# Tuning a minibinder against a Bradyrhizobium NUDIX-like hydrolase

The target is a putative NUDIX-like hydrolase from Bradyrhizobium.

Target sequence: MPISDYLKAIRAKVGHDLVTLTAASISIFDVDGRVLLGRSSETGIWGLPGGAIDPNEHPADAAVRECFEETGLLVEPTALIGVFGGDEFLVHYPNGDLTYYTVIAFRAEVIGGSHRPEDGEMSELRYFSQLECTRLDDIDAASKVISQQAFATSASSYFRAATWRPQRS

Starting minibinder: GKNILEYEFDTEEEAREKQREMAKKLKDFIPLDYNEGDKQAELYYDDGENKKHLFLMIIYDEDTGKWYVVLEVIRGDYEEILKLFR

Structure prediction before any mutation:
Amino acid sequence: MPISDYLKAIRAKVGHDLVTLTAASISIFDVDGRVLLGRSSETGIWGLPGGAIDPNEHPADAAVRECFEETGLLVEPTALIGVFGGDEFLVHYPNGDLTYYTVIAFRAEVIGGSHRPEDGEMSELRYFSQLECTRLDDIDAASKVISQQAFATSASSYFRAATWRPQRS
Amino acid sequence: GKNILEYEFDTEEEAREKQREMAKKLKDFIPLDYNEGDKQAELYYDDGENKKHLFLMIIYDEDTGKWYVVLEVIRGDYEEILKLFR
Repeated sequence: MPISDYLKAIRAKVGHDLVTLTAASISIFDVDGRVLLGRSSETGIWGLPGGAIDPNEHPADAAVRECFEETGLLVEPTALIGVFGGDEFLVHYPNGDLTYYTVIAFRAEVIGGSHRPEDGEMSELRYFSQLECTRLDDIDAASKVISQQAFATSASSYFRAATWRPQRS
Repeated sequence: GKNILEYEFDTEEEAREKQREMAKKLKDFIPLDYNEGDKQAELYYDDGENKKHLFLMIIYDEDTGKWYVVLEVIRGDYEEILKLFR
């Protein structure tokens, strides 16, 4: 998938050095409570639909756009799962690029479209139960972390509790 | 997968007892900042040199009709953690 014009411009200035971006992610559940994952045509690794948020783009719009580009499915975000970051969200790309993502994750419903594997990054779409997700070895770490929180079905959106405190002498 | 411990039970009560047992052992081993929920606990530890990120879950699977307790190691030494539960 081509990177945005914004990211291209940044990479021209900083090369492979660490860049921090925001991304949006989509978790879609079927009637049996299974989550939709897509298999990367490039790597064969399973993951949640999603990707980088463009400049001036609202996070929910980014989630819808990326899901459509990757899968051909048109979705409507219905809830905020939460915000995510940390070590599992640092990506080492094969070309040497290093990118850290803060991810805004949405629960969504399919409202149209159909999977078009020849046009998107995802060669296969499949719904997985939570147990199947735990057993799946070929899933990216960020998607594993996000999907487990999506399965938890909380009344409030997820964020990891803060542990930072000022130092005292 | 290769980074999980999985236990199967006929009833939710059995699974919850197992989850509580495992959570106690993890707390004694890992001095944790973690959120423990009714069915799902996320365990996270980072002292700058050693980082651990685990999920301890109760899962009902409709396909099998069984209850599962799963410890999933997202980050950490799986073999070190496995020794707690032998």

All structures and binding changes here are computer predictions, with nothing measured in the lab.

## The binder's N-terminal end and central strands

The first step makes E6H and N35D in the binder. Against the reference, the best design so far, predicted binding is weaker. E6, on strand 1, forms a salt bridge with the target's R135, which histidine reduces to a hydrogen bond. Position 35 has no lasting contact either way, so the lost charge pair is the likelier cause.

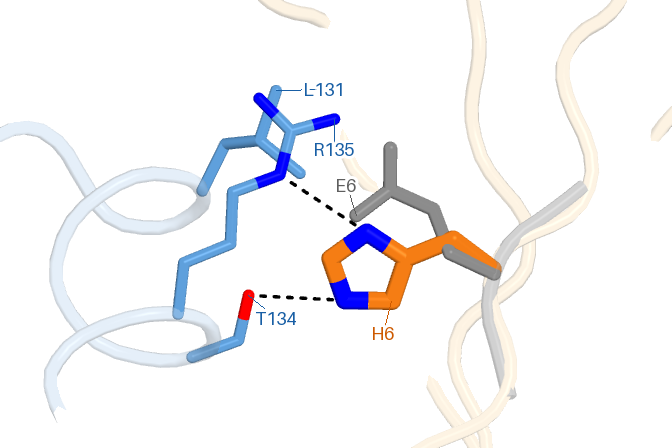
E6H beside target L131, T134 and R135, with the old side chain gray, the new one orange and target residues blue. Only one of the repeated predictions is pictured each time, with dashes for its possible hydrogen bonds; a bond that most other predictions lack is treated as absent in the text.

With G1V and E6F, one would expect much weaker binding than the reference. Valine loses G1's backbone hydrogen bond to target R135. Phenylalanine lies against L131 and R135 but cannot pair with the arginine's charge. Either mutation could contribute.

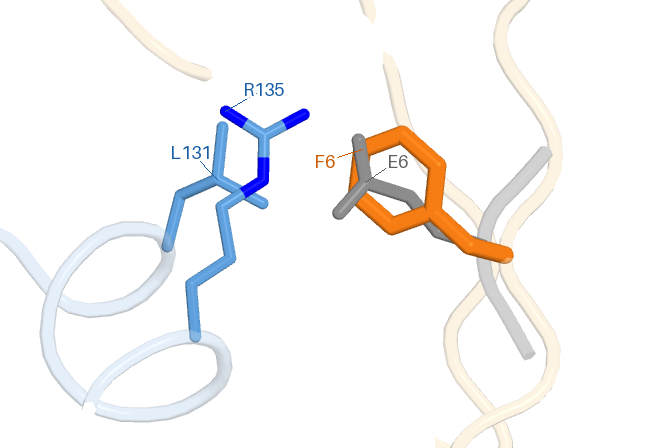
E6F with target L131 and R135.

Introduce H53D on strand 4 and you get a predicted decline in binding. The histidine hydrogen-bonds to target E88 and rests against E88 and V145. Aspartate finds a salt bridge with R160, but gives up that fit and puts a negative charge beside E88, which probably outweighs the gain.

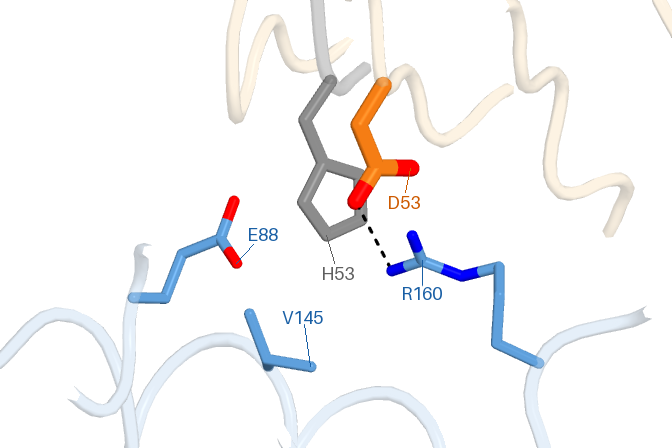
H53D with target E88, V145 and R160.

By the model's reckoning, G1Y binds about as well as the reference. Tyrosine leans on target R135 in place of glycine's backbone hydrogen bond, so that bond looks replaceable. The starting design remains the reference.

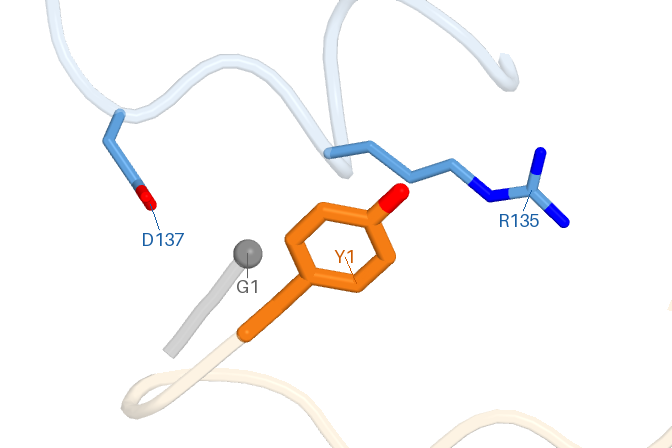
G1Y with target R135 and D137.

## Across the binder's sheet

Should E72S and I74T be made on strand 5, recognition of the target is predicted to deteriorate. Serine keeps only a hydrogen bond to target K144, where E72 has a salt bridge and also bonds to Q148. Threonine hydrogen-bonds to E88 and reaches V145, but loses isoleucine's contact with K144. A looser hold on that lysine may be the shared problem.

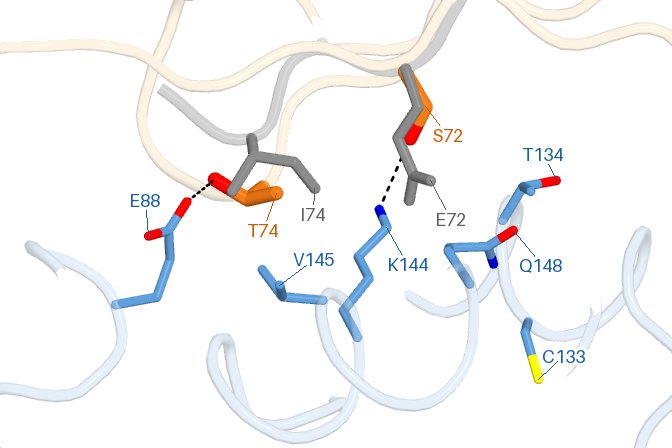
E72S and I74T with target E88, K144, V145 and Q148.

Next is Y44W on strand 3, and its modelled binding is stronger than the reference's. Tyrosine lies against target R160, while tryptophan covers both R160 and A161. Flat rings sit well against arginine, and the larger one plausibly buries more surface. This design becomes the reference.

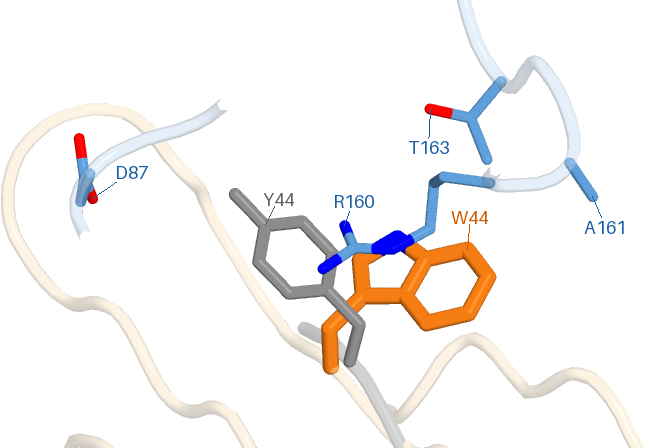
Y44W with target D87, R160, A161 and T163.

One would expect the E72D variant to bind about as tightly as this new reference. The shorter acid loses the hydrogen bond to target Q148 but keeps the K144 salt bridge, suggesting that charge matters more than reach here. E72 stays.

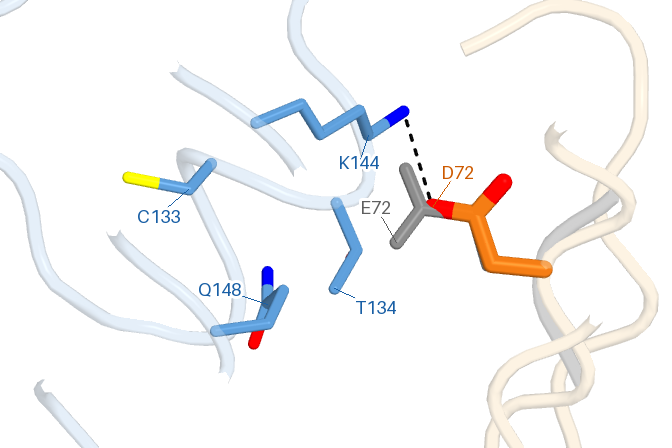
E72D with target T134, K144 and Q148.

Put in I59D and the result is a steep drop in predicted binding. I59, on strand 4, nestles against target Q130 and L131. Aspartate hydrogen-bonds to the L131 backbone but leaves Q130, and the binder's D63 loses its salt bridge with R34. Pressing a charge against a greasy leucine is probably costly.

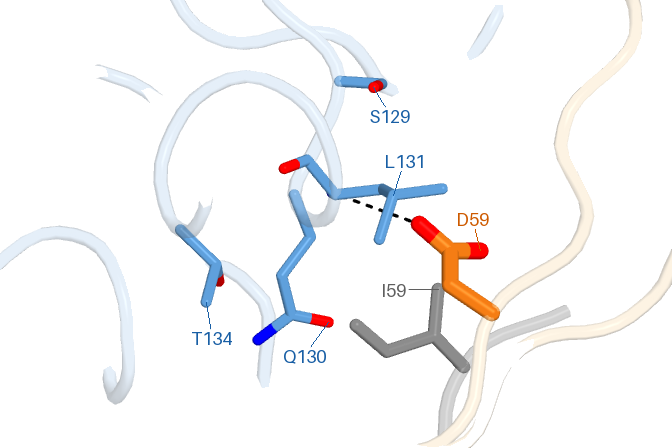
I59D with target S129, Q130, L131 and T134.

The model rates the variant with A41L and M57L a stronger binder than the reference. Position 41 makes no sustained contact before or after, and L57 only grazes target Q130, T134 and Q148, whereas methionine sits firmly against the latter two. Elsewhere, binder Q40 regains a hydrogen bond to the Q148 backbone and E72 settles against T134. The mutated residues' own contacts don't explain the gain, and neither can be credited alone. Both carry forward in the new reference.

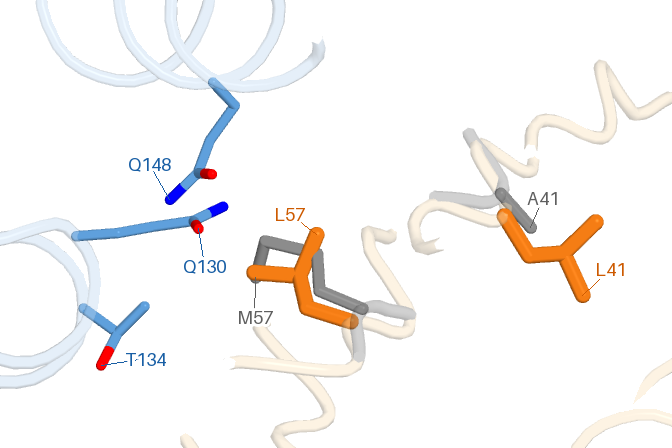
A41L and M57L with target Q130, T134 and Q148.

If Y68F is made on strand 5, recognition should continue essentially unaltered, according to the model. Both rings rest on target L131, so the hydroxyl seems dispensable. The reference keeps Y68.

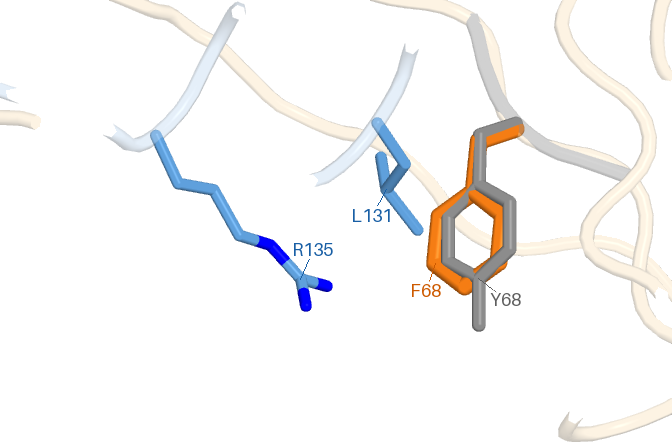
Y68F with target L131 and R135.

I74Y versus the reference: weaker, as predicted by the model. Tyrosine keeps isoleucine's contacts with target E88 and K144 and adds V145. However, binder H53 loses its contact with V145, and E72 no longer lies snugly against K144. The bulky ring seems to crowd its neighbors.

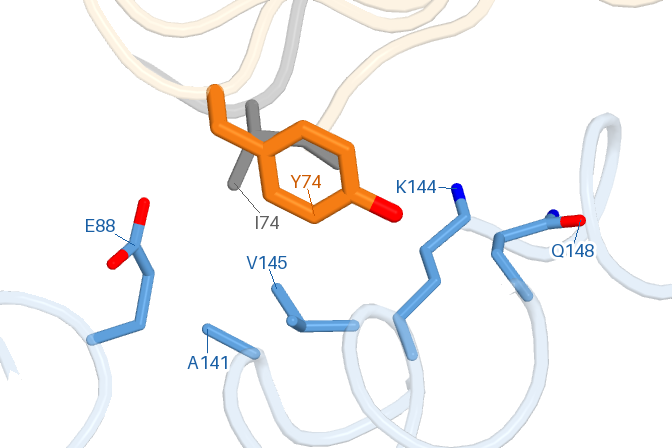
I74Y with target E88, K144, V145 and Q148.

## Around target L131 and R135

One would expect E6K to bind more weakly than the reference. The salt bridge with target R135 gives way to a positive charge facing another positive charge. With no accompanying mutation, this is direct evidence that position 6 matters.

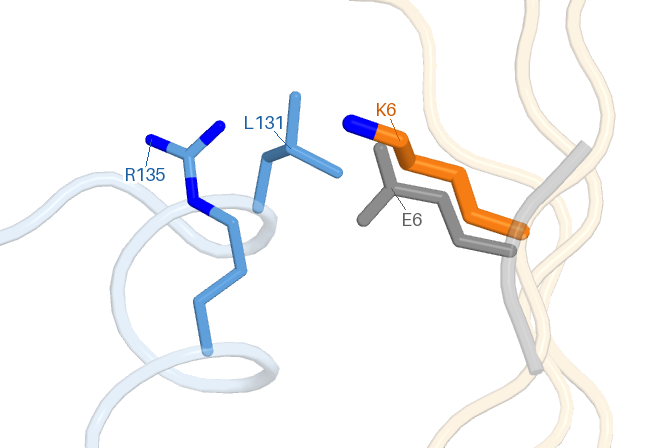
E6K with target L131 and R135.

Combine E6D with V70Y and you get a large predicted decline in binding. Aspartate keeps the charge but apparently cannot reach target R135. On strand 5, V70 touches T134, while tyrosine spreads over L131, T134 and R135 and hydrogen-bonds to the arginine. Binder E72 also loses contact with T134. The short acid, the bulky ring or both could be responsible.

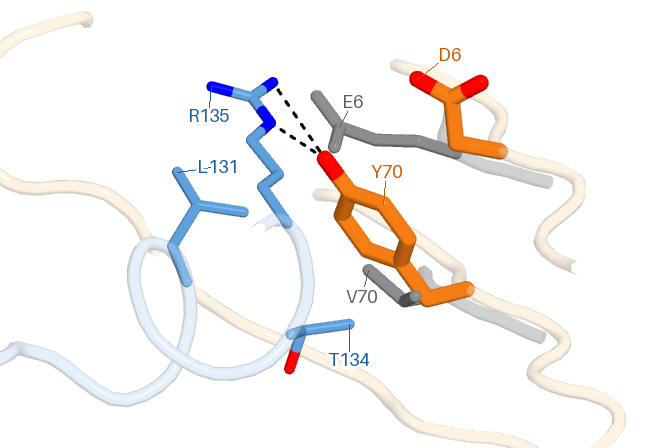
E6D and V70Y with target L131, T134 and R135.

By the model's estimate, D61S is about as good a binder as the reference. D61, on strand 4, sits against target L131, which serine only brushes. That contact appears to add little, and D61 is retained.

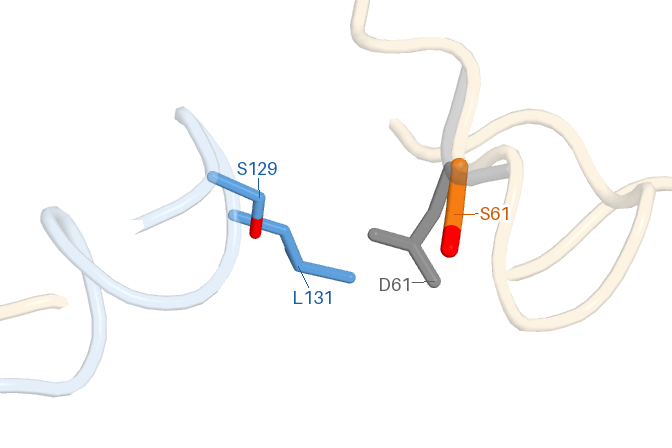
D61S with target S129 and L131.

Should E6P be made, recognition is expected to worsen. Proline hardly reaches target R135, and it also fits poorly in strands. Every replacement tried at position 6 loses the salt bridge, making that the simplest common explanation.

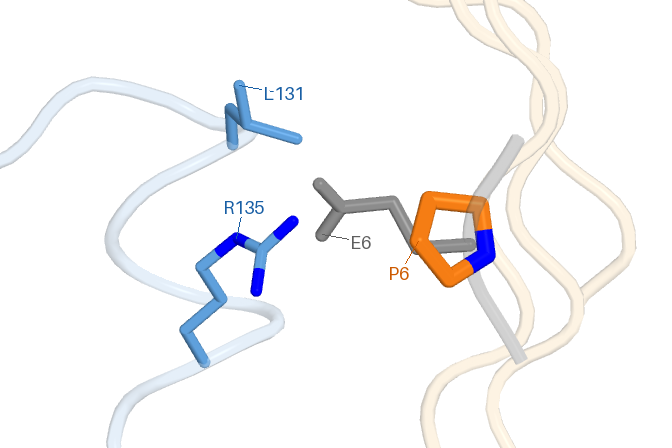
E6P with target L131 and R135.

## Toward target D87, E88 and Y158

With I4A and R75M, computed binding is roughly equivalent to the reference's. Alanine gives up most of I4's contact with target T134 and R135. On strand 5, methionine still lies against D87 and now E88, but lacks R75's salt bridges to them. Those bridges may be expendable, though the paired mutations could mask each other. Neither is kept.

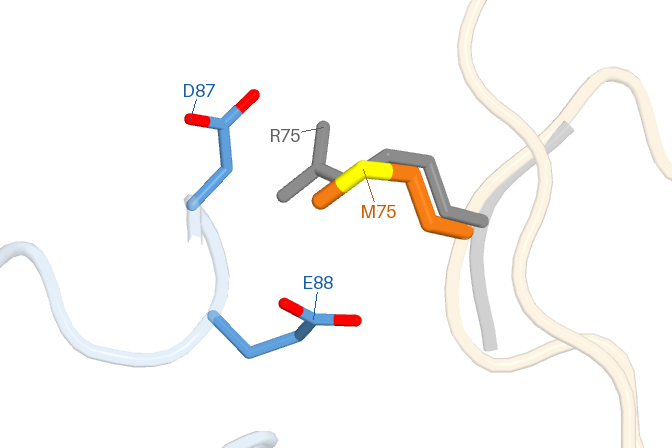
R75M with target D87 and E88.

One would expect E42R to bind far more weakly than the reference. E42, on strand 3, hydrogen-bonds to target Q149 and Y158, rests on the Y158 ring and forms a salt bridge with R160. Arginine bonds to Q149 and the Q148 backbone but abandons Y158 and R160. Reversing the charge probably breaks a well-matched polar network.

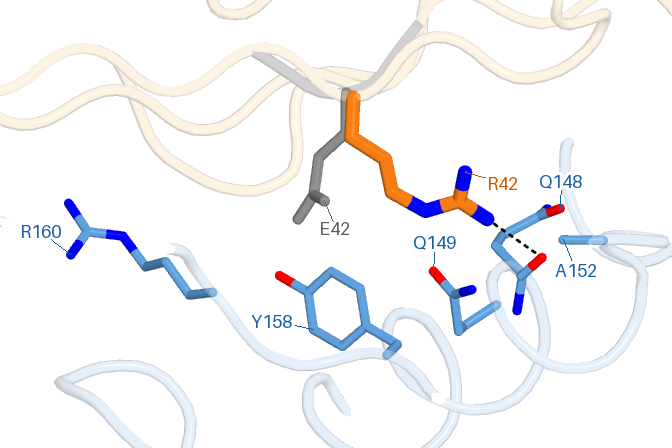
E42R with target Q148, Q149, A152, Y158 and R160.

## What this target wants

The best design overall carries A41L, Y44W and M57L. It is predicted to bind far better than the starting design, with a confidently modelled interface.

Final minibinder: GKNILEYEFDTEEEAREKQREMAKKLKDFIPLDYNEGDKQLELWYDDGENKKHLFLLIIYDEDTGKWYVVLEVIRGDYEEILKLFR

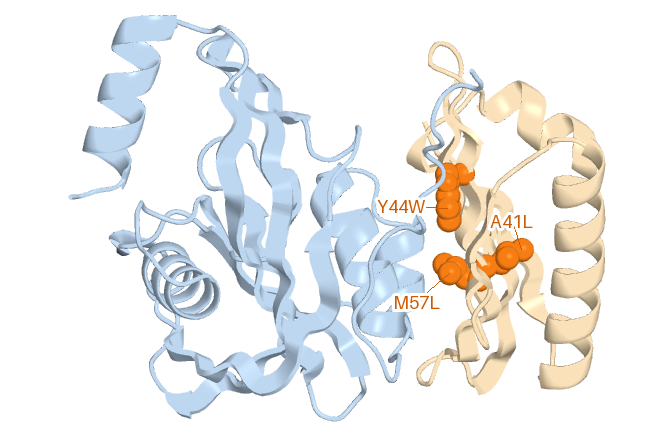
The final complex, with the target pale blue, the binder pale orange and side chains that differ from the start as orange spheres.

The predictions favor binder acids facing the target's basic residues: glutamate at 6 for R135, glutamate at 42 for R160 and nearby Q149 and Y158, and either glutamate or aspartate at 72 for K144. Beside the target's acidic E88, they prefer histidine at 53 to aspartate.

They also favor nonpolar side chains sized to their sites: tryptophan at 44 over R160 and A161, isoleucine at 59 against Q130 and L131, and isoleucine at 74 between E88 and K144. Leucines at 41 and 57 are supported only as a pair. Positions 1, 61 and 68 each tolerate a substitution, as do 4 and 75 together.

The changes to avoid, by these predictions, are positive charge at 6 or 42, other losses of the R135 salt bridge, aspartate at 53 or 59, and tyrosine at 74 or possibly 70. Touching more of the target seems to help only when the neighboring interactions survive.